# Tuning a nanobody against the protein Q54MT0

Target (UniProt Q54MT0): MRPISLRLHERPITQVLFNREGDLLFVAAKDKLVSLWYTTNGERIGSYQCGGVVYSIDVSQDSKYLITASADAKARVWDVSSGRQLDSTDFEVSARSIEFSQGDKQILVVTDQVMGCQAKIHVFDFDKDEVRKLNKSYTLPSPQCKITQATWGPLNKTIFASCEDGAVRIYCTEKRELIKTILDHNKLVTRIEWTKHRIMFMTCSKDGTAKLYDTKTLKLLRTFDTGRPINAAGISPLKPHVILGGGQSAESVTTTKVDASQFKVRFFHIVYGEELGGLIGHIGPVHSICFTPDGKTFATGGEEGLVQVNHLDESYFEFDDDLVYNPPVQH

Starting nanobody (VHH): QVQLVESGGGLVQPGGSLRLSCAASGFTFSKYAMTWVRQAPGKGPEWIAIIFSGGSTMYDDSTKGRFTISRDNAKNTLYLQMTSLKPEDTALYYCAKESWIYDSSGQYEFDYRGPGTQVTVSS

Modelled complex:
């Protein structure tokens, strides 16, 4: 099955995201745009223009609201179907990460660390029925390092922050204080990705590894070592598979020859840790990966501005399971 | 050159119906999403419906259930069937090639070329 290629953006993709139904694909990029696409055929629906690089996006469970975090120091709320901006709030510095709570009652925003300003984790109440959608609630104590992402833990009882120093920091939302630091990576943690029902989570790092944890005990279950920086993971909701993507940026590599295989997305079995295969298509580092909730489609976004939409066929669901789960034992 | 010519507007009473047409030329019509946009006096343009090259549709909430967008790729023609018309639907209606960009100033940007067709709903 050949992927559908989306070539609107000419700047690095920062995030790809499906809605809950899986029929809509949102793409954020450094060209200040979020583009909206129909998943099945890759047809462009529209765009949302911000005043700066869009670092992070999320969509509400009912698919009615898009939220954006951008370099112009704003978080914005958009009406998905009309494209209208419904609300915004200002920060002192760039907004780097944004996410709805489970149930869409709150919004989590991370702001950047620059000279004279520490990174902050902000929580807003989201009031979908009011004119003013974003209402300040609280701020968490600063970890005093750059934060790449913050995400809600199970039942919104915790907030997990991935940090530039290689730590994952976990906050209690009730006490509003840091309760755990996991320092298992030796370079920047780029992403935290949840399994279905949030019973496990995966960390990705520039140290070339992804690490899988039990959410309840925080026990490290498995390390995936790809040998190259990992920027993103997509965890299948149907199969015990993860897709890892990344690669070294051109600024840190001075070779005259770029092998496209270094940017392939790689499939791993979560339980056995074995590599199942890979897909070549990107010519630069992969920055974001997302599955549809039904697990039949995934999207990838790269440094070169390419987005690929992959509709998985029967061979993915049959072949990989027989190879790993139920290997041919006969003969 | 891209040309879009809208027609089918007129004066209608509340609760009435109209069918708008948009004749397209100068591009491969069947390969593009097409949009109906309206602009009331003193307001910015508003998209109201999109139809994709494959026939899937998307509607603004204000017109969902009352308006139906369709296309005939053999005739290079886009249609808007409007029913249950209200005075608030009074506007100049345009068709646009492709989708919208909604900018941070609160304005839509559309690629429309035609004069539009006036729809007036009055009691």
């Amino acid at each position: 099955m050949r992927p559908i290629s989306l070539r609107l953006h000419e700047r690095p993709i920062t995030q790809v995201l499906f809605n809950r139904e899986g029929d809509l694909l949102f793409v954020a990029a450094k060209d200040k745009l979020v583009s909206l696409w129909y998943t099945t055929n890759g047809e462009r629906i529209g765009s949302y223009q911000c005043g700066g690089v869009v670092y992070s996006i999320d969509v509400s469970q009912d698919s009615k609201y898009l939220i954006t975090a951008s370099a112009d120091a704003k978080a914005r709320v958009w009406d998905v179907s009309s494209g209208r901006q419904l609300d915004s709030t200002d920060f002192e510095v760039s907004a780097r990460s944004i996410e709805f709570s489970q149930g869409d009652k709150q919004i989590l925003v991370v702001t950047d660390q620059v000279m004279g300003c520490q990174a902050k984790i902000h929580v807003f109440d989201f009031d979908k029925d009011e004119v003013r959608k974003l209402n300040k609630s609280y701020t968490l104590p600063s970890p005093q390092c750059k934060i790449t992402q913050a995400t809600w833990g199970p039942l919104n009882k915790t907030i997990f922050a991935s940090c530039e120093d290689g730590a994952v920091r976990i906050y209690c939302t009730e006490k509003r204080e840091l309760i755990k630091t996991i320092l298992d990576h030796n370079k920047l943690v780029t992403r935290i990705e949840w399994t279905k029902h949030r019973i496990m989570f995966m960390t990705c790092s520039k140290d070339g590894t992804a690490k899988l944890y039990d959410t309840k005990t925080l026990k490290l279950l498995r390390t995936f070592d790809t040998g190259r920086p990992i920027n993103a993971a997509g965890i299948s909701p149907l199969k015990p598979h993860v897709i890892l993507g990344g690669g070294q940026s051109a600024e840190s590599v001075t070779t005259t020859k770029v092998d496209a295989s270094q940017f392939k997305v790689r499939f791993f079995h979560i339980v056995y840790g074995e590599e199942l295969g890979g897909l070549i298509g990107h010519i630069g580092p992969v920055h974001s990966i997302c599955f549809t909730p039904d697990g039949k489609t995934f999207a990838t976004g790269g440094e070169e501005g390419l987005v690929q939409v992959n509709h998985l066929d029967e061979s993915y669901f049959e072949f990989d399971d027989d190879l790993v789960y139920n290997p041919p034992v006969q003969h | 050159q891209v040309q879009l010519v809208e027609s089918g507007g007129g004066l209608v009473q509340p609760g009435g119906s109209l069918r708008l047409s948009c004749a397209a030329s100068g591009f491969t019509f069947s390969k593009y999403a097409m949009t109906w946009v309206r602009q009331a006096p003193g307001k910015g343009p508003e998209w109201i419906a999109i139809i994709f090259s494959g026939g899937s549709t998307m509607y603004d909430d204000s017109t969902k259930g009352r308006f139906t967008i369709s296309r005939d790729n053999a005739k290079n023609t886009l249609y808007l069937q409007m029913t249950s018309l209200k005075p608030e639907d009074t506007a100049l209606y345009y068709c646009a090639k492709e989708s919208w960009i909604y900018d941070s100033s609160g304005q839509y940007e559309f690629d429309y070329r035609g004069p539009g067709t006036q729809v007036t709903v009055s009691s």

The site centres on two stretches of the target. One runs from Glu43 to Gly51 and contains a strand from Ile45 to Gln49; the other is a loop from Val80 to Gln85. Target strand residues Leu33, Tyr38, Arg76 and Trp78 complete the patch.

Numbering is sequential along each chain and follows no antibody scheme. All structures and outcomes here come from a structural model, so they are plausible predictions that have not been checked by measurement.

Each variant makes replacements in the best nanobody so far, called the reference. The first reference is the starting sequence, which the model cannot place reliably on the target.

## Threonine in place of Ile50, proline in place of Ser104, threonine in place of Glu109

This variant is predicted to bind much more tightly and becomes the reference. The nanobody now has a defined pose, with its Pro104, in CDR3, resting against target Gln49. Neither Thr50 in CDR2 nor Thr109 in CDR3 touches the target consistently.

Proline restricts the backbone and may hold CDR3 in a shape that fits the target strand. The three replacements arrive together, though, so none can take the credit alone.

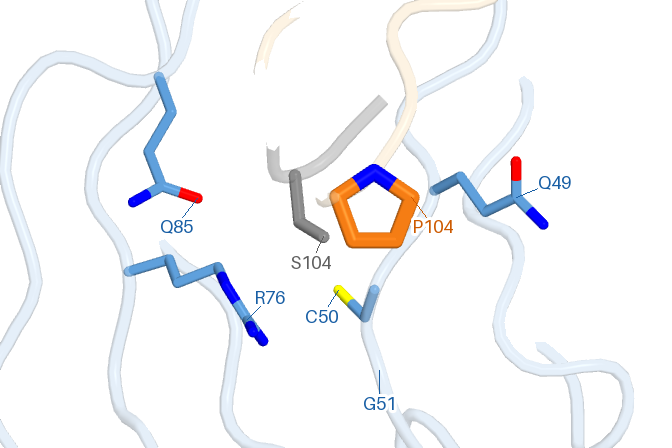
Proline in place of binder Ser104 near target Gln49, Cys50 and Gly51, with the old side chain gray, the new one orange and target residues blue. Dashes in these pictures mark polar contacts in a single prediction; a bond that most other predictions lack is treated as absent in the text.

## Arginine in place of Lys31, isoleucine in place of Thr50, glutamate in place of Pro104

Predicted affinity is far lower, so the reference stays. No reliable pose remains. Of the three old binder residues, only Pro104 has a consistent partner, target Gln49; Lys31 in CDR1 and Thr50 have none. Trading a rigid ring for a flexible, charged side chain is a reasonable suspect, although the other replacements may contribute.

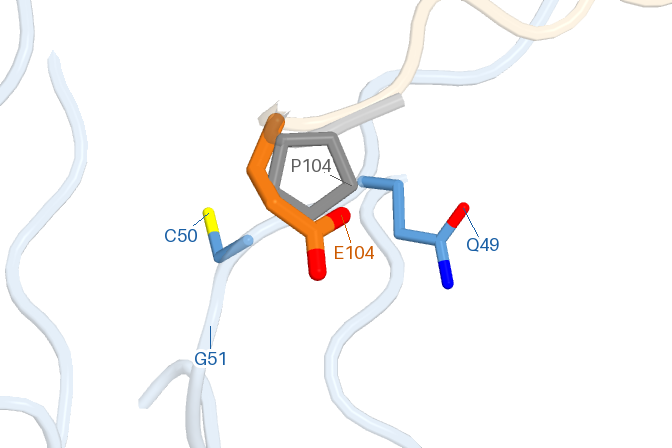
Glutamate in place of binder Pro104, with target Gln49, Cys50 and Gly51.

## Isoleucine in place of Thr50, glutamate in place of Pro104, phenylalanine in place of Tyr108

The result is a large predicted loss, and the variant is dropped. Its placement on the target is uncertain. In the reference, CDR3 residue Tyr108 lies against target Ser82 and hydrogen bonds to its backbone. Phenylalanine keeps the ring but has no hydroxyl to offer. That cost cannot be separated out, because the other two replacements also occur in the previous variant.

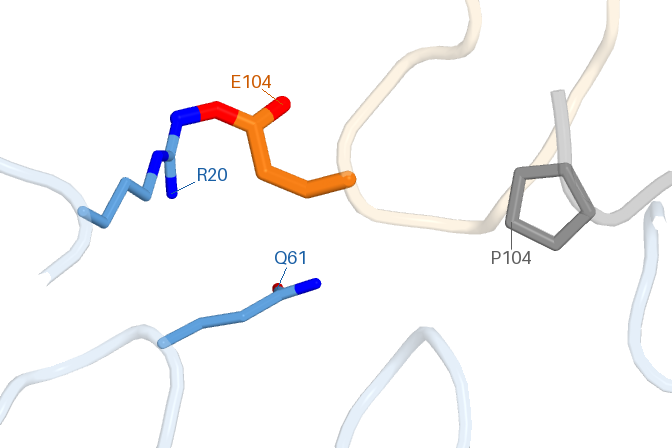
Glutamate in place of binder Pro104, with the reference overlaid on the variant's pose and target Arg20 and Gln61 drawn.

## Glutamate in place of both Ile101 and Pro104

This pair is predicted to be severely damaging and is not kept. In the reference, these CDR3 residues lean on target Ser47 and Gln49 respectively, whereas the variant finds no dependable pose. Both partners are uncharged, so two carboxylates would probably shed water with little compensation.

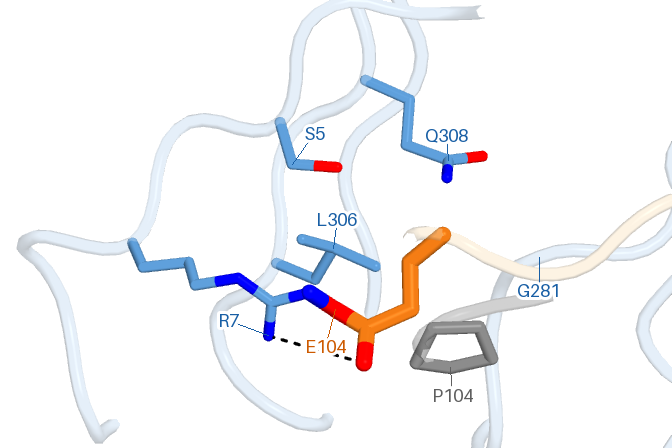
Glutamate in place of binder Pro104, with the reference overlaid on the variant's pose near target Ser5, Arg7 and Leu306.

## Threonine in place of both Ser99 and Ile101, glutamate in place of Ser105

Predicted affinity is higher, and all three CDR3 replacements carry forward. Binder Thr99 keeps the serine's hydrogen bonds, one from its own backbone to target Arg44 and one to the backbone of target Ile45. It also packs against both residues, plausibly thanks to its extra methyl group.

Binder Thr101 sits on target Ser47 as isoleucine does, and a smaller, more polar group may suit that neighbour better. Binder Glu105 makes no lasting contact, while the unchanged Pro104 now reaches target Cys50. How the gain divides among the replacements is unknown.

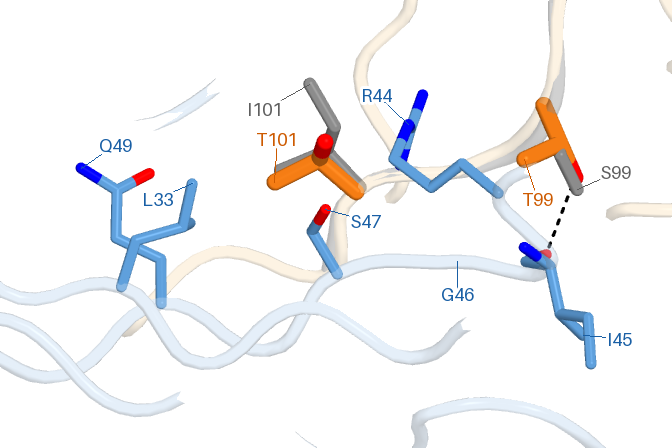
Threonine in place of binder Ser99 and Ile101, with target Arg44, Ile45, Gly46 and Ser47.

## Asparagine in place of Asp103, serine in place of Glu105, tyrosine in place of Asp111

This variant is predicted to bind far more weakly, leaving the reference unchanged. The model can no longer settle on a pose, and the old contacts do not explain why: binder Asp103 only grazes target Gln49, and the other two have no steady partner. Removing three negative charges or adding a bulky ring might alter the shape of CDR3.

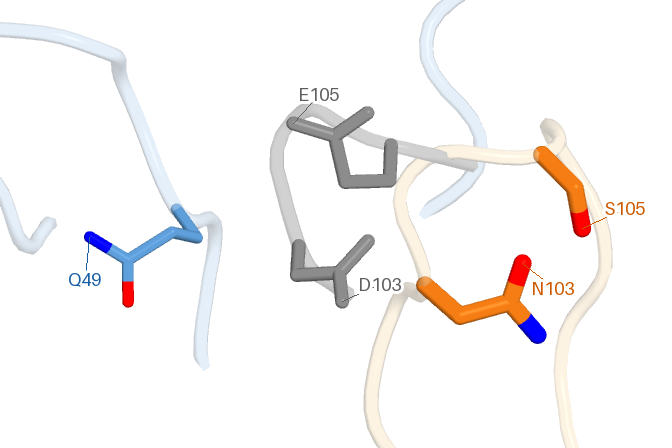
Asparagine in place of binder Asp103 and serine in place of Glu105, beside target Gln49.

## Histidine in place of Asp103

The replacement is predicted to be tolerated, with essentially no change, and is not adopted. Histidine makes fuller contact with target Gln49 than aspartate does, and binder Tyr102 gains packing against target Trp78 and Gln85. Meanwhile, binder Pro104 loses target Cys50. These shifts may offset each other, a reminder that added contact need not raise predicted affinity.

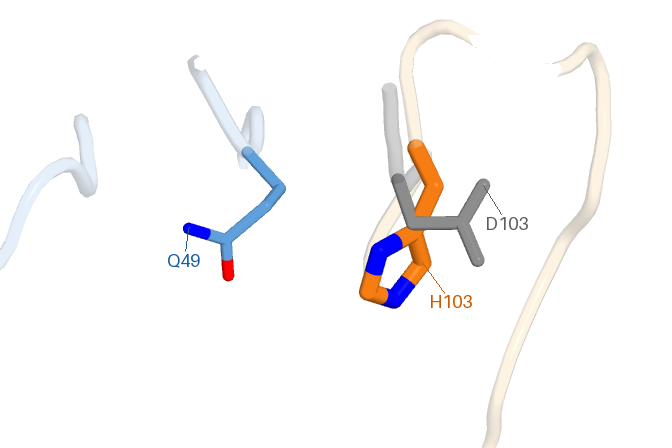
Histidine in place of binder Asp103, beside target Gln49.

## Methionine in place of Thr101

On its own, this replacement brings a large predicted loss, so threonine stays. The reference rests Thr101 on target Ser47, but the methionine variant has no trustworthy pose. Threonine and isoleucine, which both allow docking, branch at the beta carbon and favor an extended backbone. A longer, unbranched side chain may support that shape less well or simply fit poorly.

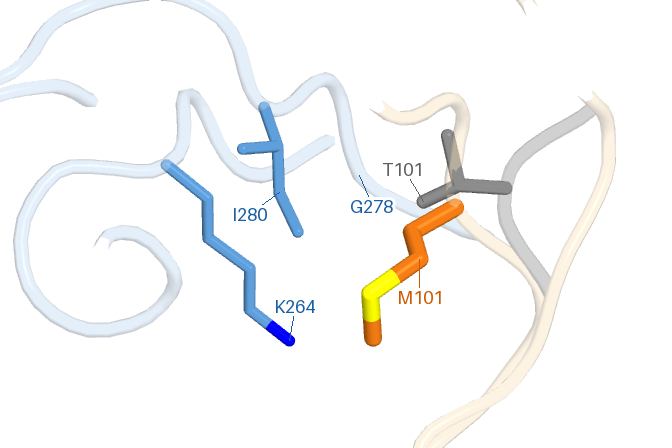
Methionine in place of binder Thr101, with the reference overlaid on the variant's pose near target Lys264, Gly278 and Ile280.

## Isoleucine in place of Thr50, asparagine in place of Asp103, serine in place of Glu105

Predicted affinity is slightly lower, and the reference holds. Binder Ile50 now brushes target Ile45, while binder Asn103 still only grazes target Gln49 and binder Ser105 stays unengaged.

Elsewhere, binder Trp47 gains a hydrogen bond to the backbone of target Ser82, binder Trp100 meets target Ile45, and binder Thr99 trades packing on target Arg44 for another hydrogen bond. Lost are the backbone hydrogen bond from binder Ala33 to target Glu43 and the salt bridge from binder Asp60 to target Arg84, which may outweigh those gains.

Because the pose survives here with Asn103 and Ser105, Tyr111 becomes the likelier cause of the earlier large loss involving that pair.

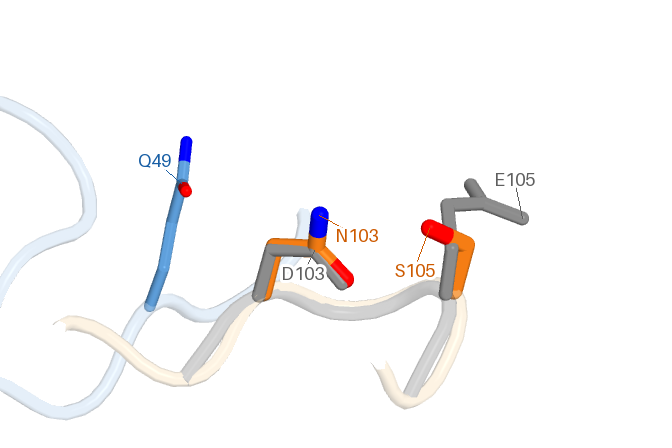
Asparagine in place of binder Asp103 and serine in place of Glu105, with target Gln49.

## Asparagine in place of Asp103

Alone, this replacement is predicted to be slightly advantageous, and it joins the reference. Asparagine keeps roughly the shape of aspartate without the charge, and both make only glancing contact with target Gln49. The contacts do not account for the gain.

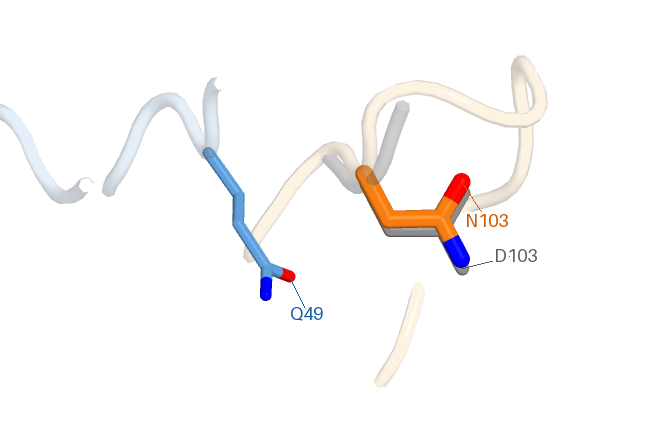
Asparagine in place of binder Asp103, next to target Gln49.

## Glutamine in place of Thr99, asparagine in place of Thr101

Predicted affinity falls sharply, and both threonines are retained. In the reference they engage target Arg44, Ile45 and Ser47; with the amides, no convincing pose emerges. Glutamine may be too long to reproduce the hydrogen bond to the target backbone, and asparagine lacks beta branching. Either could be responsible, but polarity alone appears insufficient.

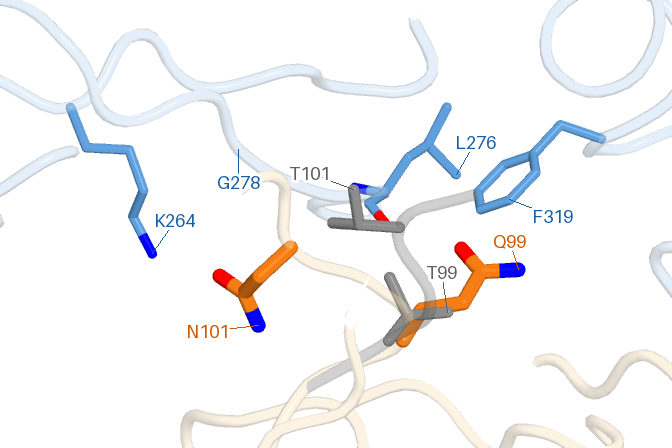
Glutamine in place of binder Thr99 and asparagine in place of Thr101, with the reference overlaid on the variant's pose near target Lys264, Leu276 and Phe319.

## Isoleucine in place of Thr101, serine in place of Glu105, glutamate in place of Asp111

The variant is predicted to bind more weakly and is set aside. Binder Ile101 still rests on target Ser47, and binder positions 105 and 111 remain without steady partners. Binder Tyr108 picks up target Arg84, while binder Pro104 loses target Cys50. Two replacements undo parts of an earlier predicted gain, suggesting that Thr101, Glu105 or both contribute, though Glu111 clouds the comparison.

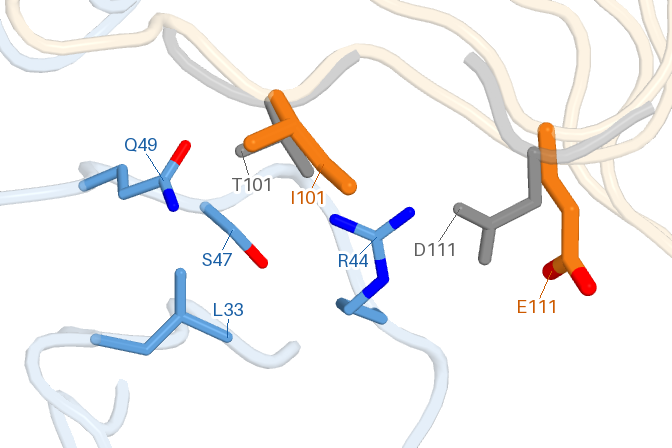
Isoleucine in place of binder Thr101 and glutamate in place of Asp111, with target Leu33, Arg44, Ser47 and Gln49.

## Valine in place of Thr99, serine in place of Glu105

Predicted affinity is probably lower, so the reference stands. Valine resembles threonine in shape but has a methyl where the hydroxyl would be. It packs against target Arg44, Ile45 and Gly46, yet both hydrogen bonds at binder position 99 disappear, as does the backbone bond from binder Trp100 to target Arg44. This points to a useful hydroxyl, although the outcome is uncertain and position 105 changes too.

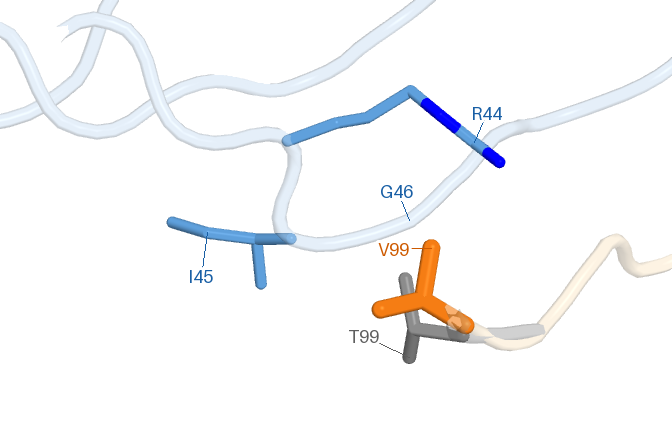
Valine in place of binder Thr99, with target Arg44, Ile45 and Gly46.

## Valine in place of Thr63, isoleucine in place of Thr101, serine in place of Glu105

This combination is predicted to be damaging and is not carried forward. Framework position 63 and CDR3 position 105 have no regular target contact before or after, and binder Ile101 keeps touching target Ser47. Binder Pro104 gains target Gly51, and binder Tyr108 both packs against and hydrogen bonds to target Arg84.

However, that arginine loses its salt bridge to binder Asp60, and binder Met58 leaves target Ser81. The pairing of Ile101 with Ser105 again accompanies a predicted loss, without showing which matters more.

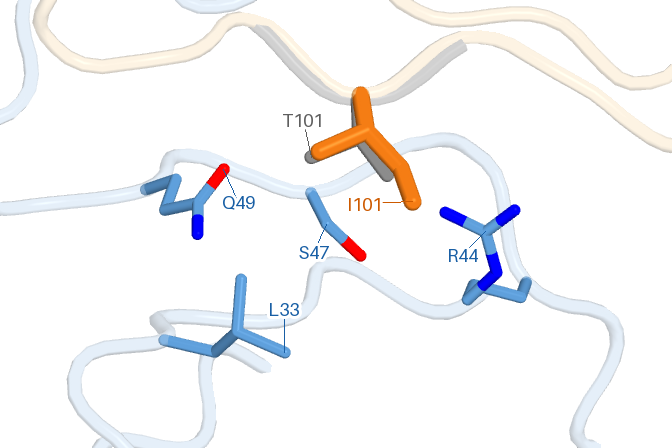
Isoleucine in place of binder Thr101, with target Leu33, Arg44, Ser47 and Gln49.

## The resulting design and what the target favors

The best design is the variant with asparagine alone in place of Asp103, predicted to bind far more tightly than the start. It carries Thr50, Thr99, Thr101, Asn103, Pro104, Glu105 and Thr109, and its interface is modelled with confidence.

Final nanobody: QVQLVESGGGLVQPGGSLRLSCAASGFTFSKYAMTWVRQAPGKGPEWIATIFSGGSTMYDDSTKGRFTISRDNAKNTLYLQMTSLKPEDTALYYCAKETWTYNPEGQYTFDYRGPGTQVTVSS

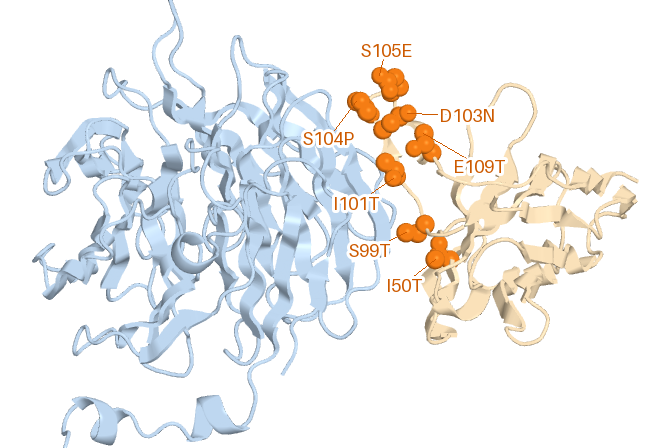
The whole final complex, with the target pale blue, the binder pale orange and side chains that differ from the start as orange spheres.

The predictions favor a CDR3 that pairs backbone to backbone with the target strand, binder Trp100 bonding to target Ser47 and binder Tyr102 to target Ser47 and Gln49. These two aromatics, together with binder Tyr108, also cover the target loop from Ser82 to Arg84.

Around that core, binder Ala33 and Ser53 hydrogen bond to target Glu43, and binder Phe52 and Met58 pack around target Ile45. From the framework, Trp47 rests on target Ser82 and Asp60 forms a salt bridge with target Arg84. These supporting residues, like Trp100 and Tyr102, are never varied, so their importance is inferred from contacts alone.

Among the varied binder positions, the predictions favor a small hydroxyl side chain at 99, a compact beta-branched one at 101 and proline at 104. Position 103 is permissive, with a slight edge for asparagine. They argue most directly against methionine at 101. On the evidence of combined replacements, they also discourage glutamate at 101 or 104, amides at 99 and 101, serine at 105 and tyrosine at 111.